# Changing an antibody Fv against a DUF2267 protein

The binder covers a mostly helical surface of a DUF2267 domain-containing protein from Hyphomicrobiales. Its heavy variable domain (VH) lies over a largely nonpolar patch, while its light variable domain (VL) meets acidic side chains and exposed backbone.

Target sequence, possibly one domain of the protein: MNEIISRIAAAAGISEETALEAVTIILNFLKKDGPQEEVDKVIAAMPGAENLVSAEERGGGMLGNMLGGAMGAMGALNKLTSAGLDMGEIQTVTRELVKVAREHAGDEIVDKVIDGIPGLGQIV

Starting Fv: VH: QVQLVQSGGEVKKPGASVKVSCKASGYTSTFYLISWVRQAPGQGLEWMGWIMSAFGAANYEQKFQGRVTMTTDTSTGTAYMELRSLTSDDTAVYYCARQDLGNPKSGSSWENLVWGQGTTVTVSS VL: DIQLTQSPDSLAVSLGERATINCKSSQSLRAKLRDRNLLAWYQQKPGQPPKLLIYWASTRASGVPDRFSGSGSGTDFTLTISSLQAEDVAVYYCQQYNFEPWTFGGGTKVDIK

Predicted complex (target, then binder):
């Protein structure tokens, strides 16, 4: 996980502490609002990523799924902004994280995650 | 550079609705944020809400919840704000503000912030 | 909601003199992990939309004259116009974007003395 975070931090021009927080927020957003089976496979394939996802988000209840999508994306964006990231930095972190995910979990599974969240493909 | 052109001013009676348009001209992307801000005569700026083009996501200030609908049409580069059940307290200039989020550049996305010229809505009996 | 209190409500300053506008937030606007404060300053001239001057409390937007500067952190922020010009007659607003809903200060009217 440290190498993944260092790579993302370098790509976005941010500190490793900030990159770790950003990746944590994004992974929890994906776990809450993404297609659960595919997101779980991506998280399992990336070394240490499972430690960043909260137990609440891992559970992914029916209510959580019904509240996902548009409202989840706004929540994630607000958290990233409050952490101090600008939209350009958020986009770069997200794009680099997707590249890392493709390298570890393969394109097919990652494509299903992206396709399972309306609008995410426009960012990546 | 993107410019925002809003629809013309409107005079409305209490209880009616108004729909203000905000069209981007020039280069446009498909991923952007539109904020709606109003200003009553002699008053300060009041944030009403915002909408992201990509996720269909809108967030409204609580006082407008249930009366406002914000939408985007990315094929035309146009955003809309509809305010229903108008009262005289809704008399204001309504502004849209756009941040293009799809083209990262050096610096901040705040450098991409553009405001529309404003739309005057007058609610009188 | 985060309240932003601007002071003074109005200010009259002679041409070439310094104008100082304060904005106080009810909660810290400092970002969680970075030395950034999520506060912006706008200028609004009569009959015009707001114009962005400063973001991140102290970063001057492109095309904004050097006489405009922002400072402060946490809850206390200042916009300074180092040498007031005639074209600077306007109302100035602070705005926070750390917490939803985003909120504006009440505005400070700047006039020539």
């Amino acid at each position: 996980m440290n190498e993944i975070i260092s790579r993302i931090a370098a790509a976005a021009g941010i500190s490793e502490e900030t990159a770790l927080e950003a990746v944590t927020i994004i992974l929890n957003f994906l776990k809450k609002d993404g297609p659960q089976e595919e997101v779980d496979k991506v998280i399992a394939a990336m070394p240490g990523a499972e430690n960043l996802v909260s137990a609440e988000e891992r559970g992914g209840g029916m209510l959580g799924n019904m509240l996902g999508g548009a409202m989840g994306a706004m929540g994630a964006l607000n958290k990233l902004t409050s952490a101090g990231l600008d939209m350009g930095e958020i986009q770069t972190v997200t794009r680099e994280l997707v590249k890392v995910a493709r390298e570890h979990a393969g394109d097919e599974i990652v494509d299903k995650v992206i396709d399972g969240i309306p609008g995410l493909g426009q960012i990546v | 550079q993107v410019q925002l052109v809003q629809s013309g001013g409107e005079v409305k009676k209490p209880g009616a609705s108004v729909k203000v348009s905000c069209k981007a001209s020039g280069y446009t992307s498909t991923f952007y944020l539109i904020s709606w801000v109003r200003q009553a005569p002699g008053q300060g700026l009041e944030w009403m809400g915002w909408i992201m083009s990509a996720f269909g996501a809108a967030n409204y200030e609580q006082k407008f919840q249930g009366r406002v609908t914000m939408t985007t049409d990315t094929s035309t580069g146009t955003a809309y704000m509809e305010l229903r059940s108008l009262t005289s307290d809704d008399t204001a200039v309504y502004y849209c503000a756009r941040q293009d989020l799809g083209n990262p550049k050096s610096g901040s996305s705040w450098e991409n912030l553009v405001w529309g010229q404003g739309t005057t809505v007058t609610v009188s009996s | 909601d985060i309240q932003l209190t601007q002071s003074p409500d109005s200010l009259a300053v002679s041409l070439g003199e310094r104008a100082t506008i304060n904005c106080k937030s009810s909660q810290s606007l400092r970002a969680k992990l970075r030395d950034r404060n999520l506060l912006a300053w706008y200028q609004q001239k009569p009959g015009q939309p707001p114009k962005l001057l400063i973001y991140w409390a102290s970063t001057r937007a492109s095309g904004v004259p050097d006489r405009f500067s922002g400072s402060g952190s946490g809850t206390d922020f200042t916009l300074t116009i180092s040498s007031l010009q005639a074209e600077d007659v306007a109302v100035y607003y602070c705005q926070q974007y750390n917490f939803e809903p985003w909120t504006f200060g009440g505005g400070t009217k700047v006039d020539i003395k």

All structures and binding outcomes here are computed predictions, not measurements. Numbering runs sequentially along each chain, not by an antibody scheme. Binder residues carry VH or VL, and unprefixed residues belong to the target. Each variant is compared with the baseline, the best design so far.

## VH A57K + VL L33W

Q: How does this pair change predicted binding?

A: It erodes it sharply, so the baseline stays. VH A57 sits against A70 and M74, while VL L33 lies on E17 and E21 and hydrogen-bonds to the A83 backbone. Either larger replacement might crowd its site, but the variant yields no reliable pose to inspect.

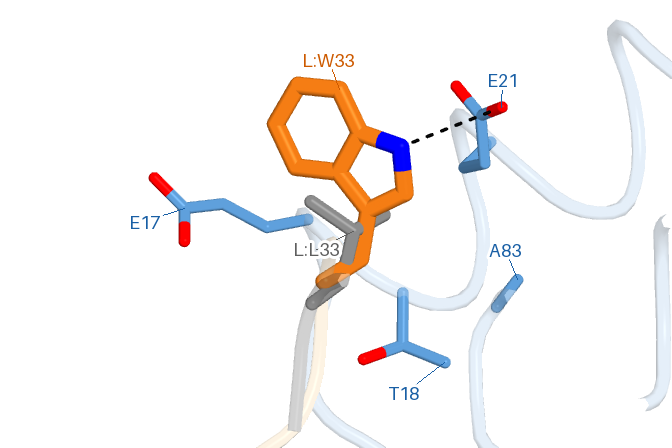
VL L33W beside target E17, T18, E21 and A83, with the old side chain gray, the new one orange and target residues blue. In every panel, a dashed line is a polar contact in that particular model; the text goes by what most predictions agree on, which may be fewer bonds.

## VL L38T

Q: Is this variant predicted to bind worse than the baseline?

A: No, about equally, and it is not adopted. The shorter threonine only grazes T81, which leucine rests against. That contact appears dispensable, although gains and losses elsewhere may mask its value.

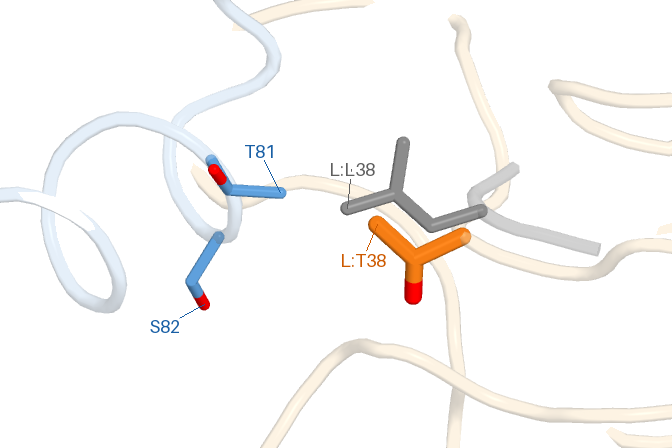
VL L38T with target T81 and S82.

## VH P104S + VL R36S

Q: Any predicted binding penalty from these changes?

A: Yes, a large one, and both are dropped. VH P104 hardly reaches the target, but VL R36 forms a salt bridge with E89 and a hydrogen bond to the G84 backbone. Losing arginine's charge and reach is a plausible cause, as is loosening CDR-H3 by removing proline. No dependable pose emerges to distinguish them.

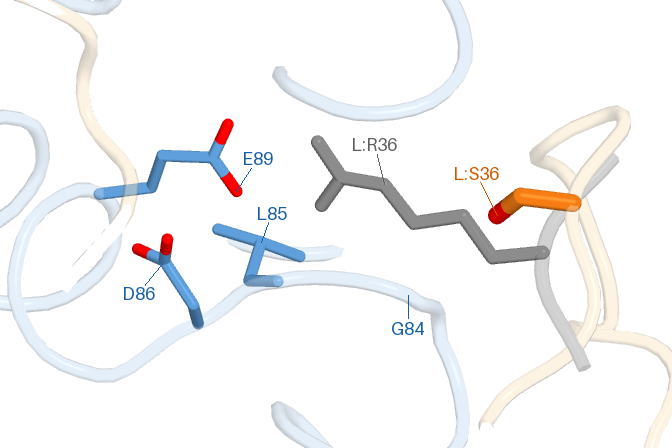
VL R36S with target G84, L85, D86 and E89.

## VH A57L + VH L101F

Q: What does this pair do to predicted binding?

A: It leaves it about as is, so the baseline stands. Both larger side chains keep the same partners: A70 and M74 for VH L57, and M87 for VH F101. Nearby packing is gained in some places and lost in others.

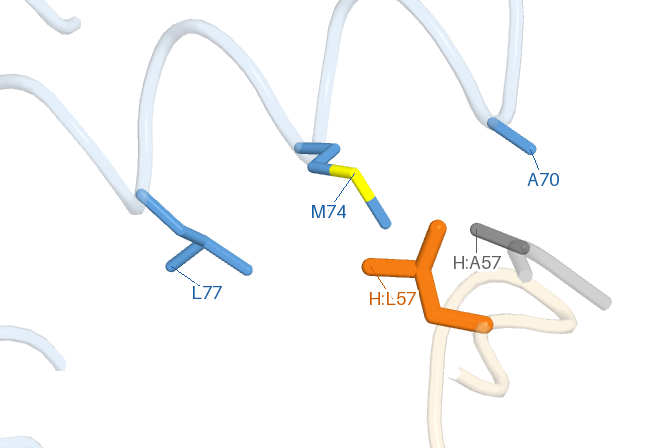
VH A57L with target A70, M74 and L77.

## VH L101F + VL F99M

Q: Is this variant expected to bind worse than the baseline?

A: No, better, and it becomes the baseline. VH F101 now reaches L77 as well as M87, plausibly covering more nonpolar surface than leucine. VL position 99 has no lasting target contact with either residue. Still, the ring cannot take sole credit, since it brings no net gain alongside VH A57L.

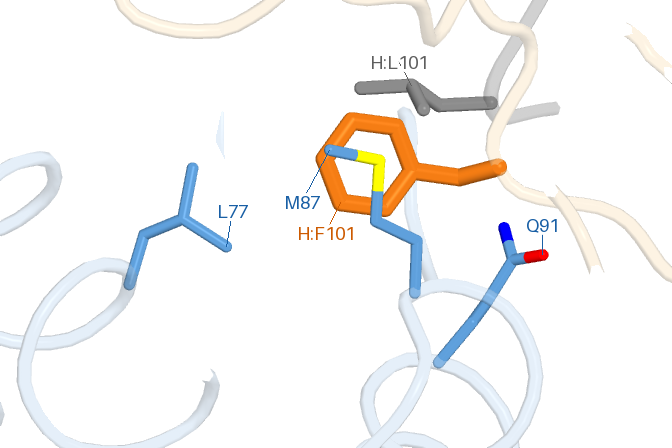
VH L101F with target L77, M87 and Q91.

## VH M52N + VH S108F

Q: Does this pair carry a predicted binding penalty?

A: Yes, and it is set aside. VH M52 nestles against A73, M74 and L77, whereas the short, polar asparagine only brushes the latter two. VH F108 touches D86 but cannot keep serine's hydrogen bond to it. Either mismatch could be responsible.

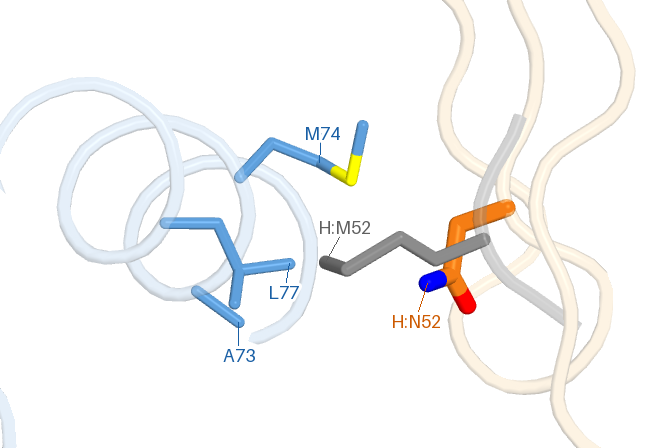
VH M52N with target A73, M74 and L77.

## VH F55E + VH F101Y

Q: How do these changes affect predicted binding?

A: They erode it, so neither is kept. VH F55 contacts F29, A73, I117, G119, L120 and I123, and glutamate holds on to none of this nonpolar patch. VH Y101 gives up L77 but gains G88, Q91 and a hydrogen bond to the M87 backbone. The vacated patch is the likelier cost, though neither change is tested alone.

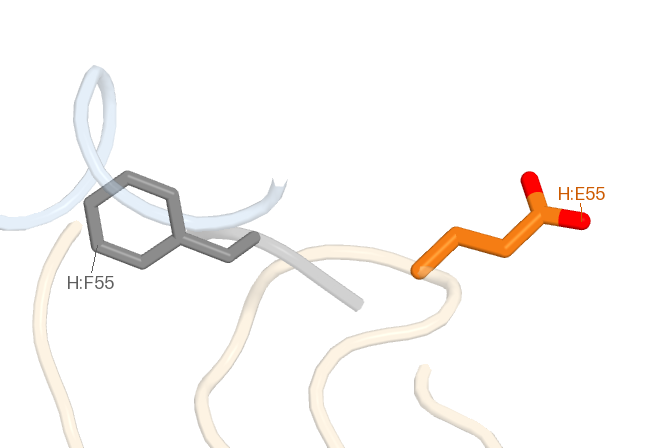
VH F55E, with the old binder laid onto the new pose and no target residue near enough to draw.

## VH S109Y + VL K32T

Q: Is predicted binding worse than the baseline's here?

A: Yes, far worse, and the baseline holds. VH S109 hydrogen-bonds to D86 and the M87 backbone, while tyrosine merely leans on them. VL T32 bonds to the S82 backbone but loses lysine's salt bridge with E21. Both changes remove polar links, so both are suspects.

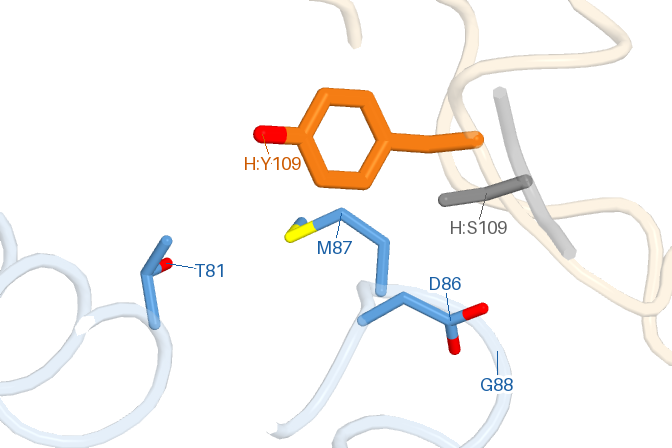
VH S109Y with target T81, D86, M87 and G88.

## VL E100L

Q: Any predicted binding penalty from this change?

A: None; it's a bonus, and this variant becomes the baseline. Glutamate hydrogen-bonds to N78, whereas leucine packs against it. Elsewhere, CDR-H3 gains contacts with G88, while VL gives up one each with T18 and S82. With M74 nearby, a nonpolar side chain probably suits this spot better than a charge that is costly to strip of water.

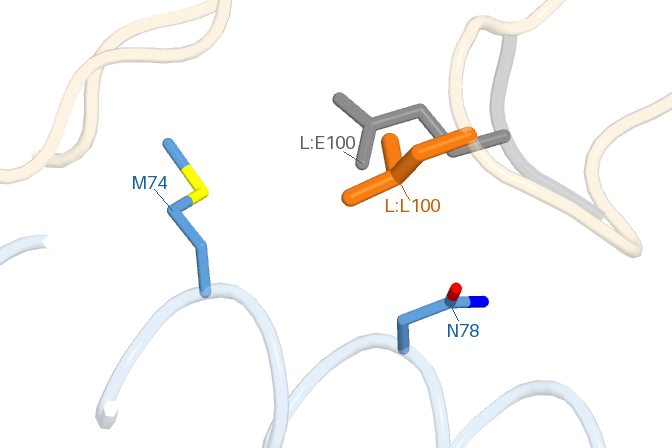
VL E100L with target M74 and N78.

## VH M52I + VL K32R

Q: What happens to predicted binding with this pair?

A: It improves, and both changes join the baseline. VH I52 retains A73, M74 and L77 with a less flexible nonpolar side chain. VL R32 keeps the E21 salt bridge and S82 backbone bond, and adds packing on A83. Both preserve their site's chemistry, and either could supply the gain.

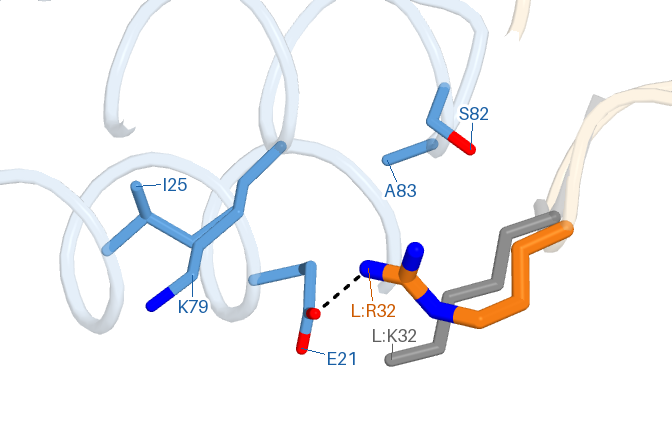
VL K32R with target E21, I25, K79, S82 and A83.

## VH I34F + VL L38F

Q: Is this variant predicted to bind worse than the baseline?

A: Yes, much worse, so it is dropped. VH I34 has no stable target contact, and VL L38 now rests on S82. The rings might disturb the antibody's own packing or crowd the interface, but no trustworthy pose is available to check.

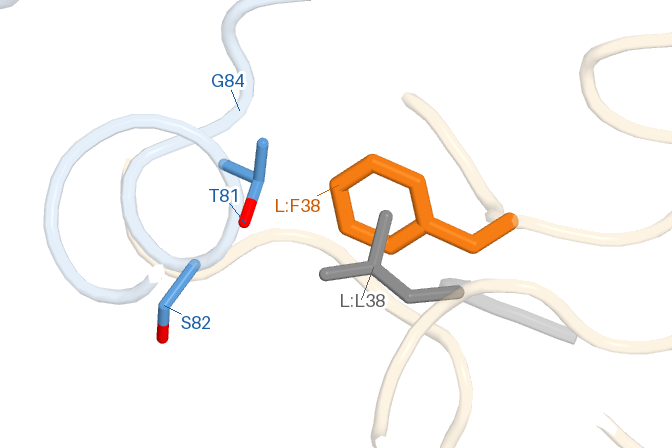
VL L38F with target T81, S82 and G84.

## VL L38F + VL Y97F

Q: Do these changes cost any predicted binding?

A: Yes, a great deal, and the baseline remains. VL F38 spreads from S82 onto T81 and G84, while VL F97 loses tyrosine's faint touch on T81. Across the interface, VH L33 leaves M74 and M87, and VH T30 loses its hydrogen bond to Q122. Both VL L38F variants fare badly, suggesting without proof that the ring displaces the binder.

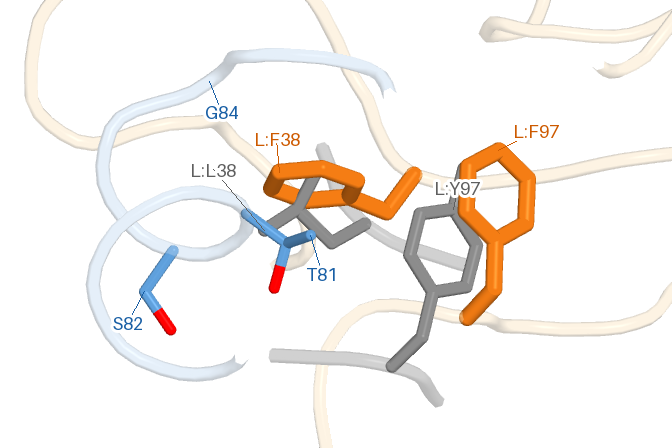
VL L38F + VL Y97F with target T81, S82 and G84.

## VH G56R + VH A57L

Q: How does this pair alter predicted binding?

A: Hardly at all, and it is not carried forward. VH R56 reaches P118, where glycine has no steady partner, but VH L57 only skims A70, which alanine sits against. These small effects may cancel.

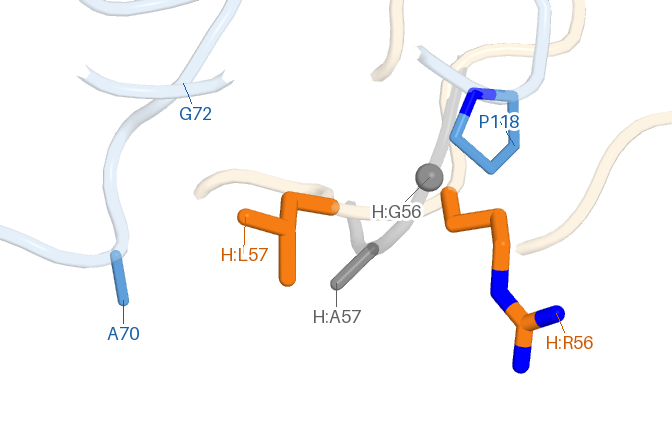
VH G56R + VH A57L with target A70, G72 and P118.

## VH A57L + VH A58T

Q: Is this variant expected to bind worse than the baseline?

A: Yes, far worse, so the baseline stays. VH L57 extends from A70 to A73 and M74, and VH position 58 trades a glancing contact with A70 for one with M74. Meanwhile VH L33 loses M74 and M87, and VH I52 loses A73. Since VH A57L is tolerated in other pairs, the threonine or the combination may unseat this region.

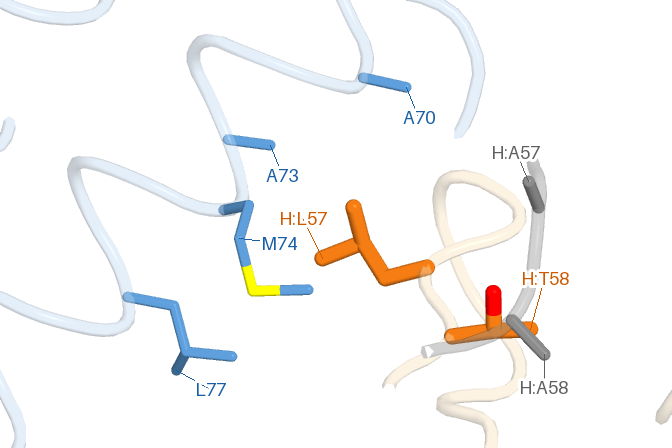
VH A57L + VH A58T with target A70, A73, M74 and L77, the old binder laid onto the new pose.

## VL L33F + VL L100T

Q: Any predicted binding penalty from this pair?

A: Yes, a heavy one, and neither change is kept. VL F33 retains leucine's contacts and adds a hydrogen bond to T18. VL T100 stays bonded to N78 but no longer reaches M74, which VH L33 and VH N59 also lose. Poorer coverage of M74 may matter, though the ring could share the blame.

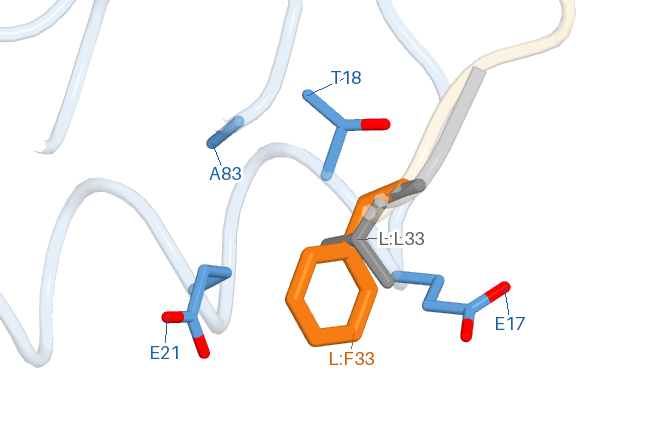
VL L33F with target E17, T18, E21 and A83.

## The resulting design

The overall best carries VH M52I + VH L101F + VL K32R + VL F99M + VL E100L. It is predicted to bind far better than the start, with a confidently modelled interface.

Final Fv: VH: QVQLVQSGGEVKKPGASVKVSCKASGYTSTFYLISWVRQAPGQGLEWMGWIISAFGAANYEQKFQGRVTMTTDTSTGTAYMELRSLTSDDTAVYYCARQDFGNPKSGSSWENLVWGQGTTVTVSS VL: DIQLTQSPDSLAVSLGERATINCKSSQSLRARLRDRNLLAWYQQKPGQPPKLLIYWASTRASGVPDRFSGSGSGTDFTLTISSLQAEDVAVYYCQQYNMLPWTFGGGTKVDIK

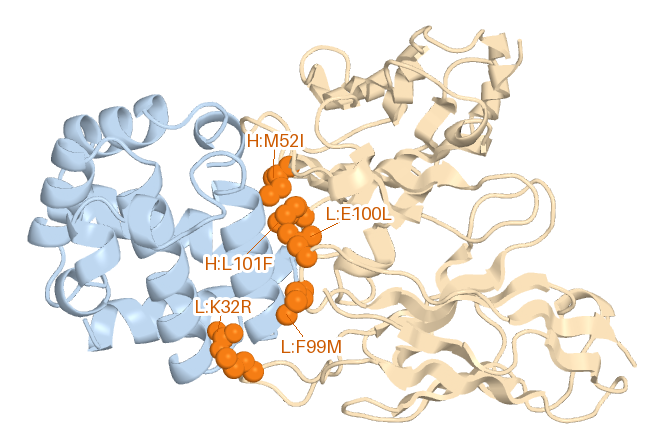
The final complex, with the target pale blue, the binder pale orange and side chains that differ from the start as orange spheres.

## What this target wants

The predictions favor nonpolar cover over A73, M74, L77, M87, L120 and I123. Isoleucine at VH 52 and phenylalanines at VH 55 and 101 provide it, supported by VH L33 and VH W50. Leucine at VL 100, beside M74 and N78, is the only improvement traced to a single change.

Around the acidic residues, they favor complementary partners: arginine at VL 32 for E21, arginines at VL 34 and 36 for E89, and small serines at VH 108 and 109 to hydrogen-bond with D86.

They disfavor polar replacements on the nonpolar patch, loss of those salt bridges and serine bonds, and aromatic bulk at VL 33 or 38, although these warnings come from paired changes. An added contact offers little assurance when it comes with lost packing on M74 and M87.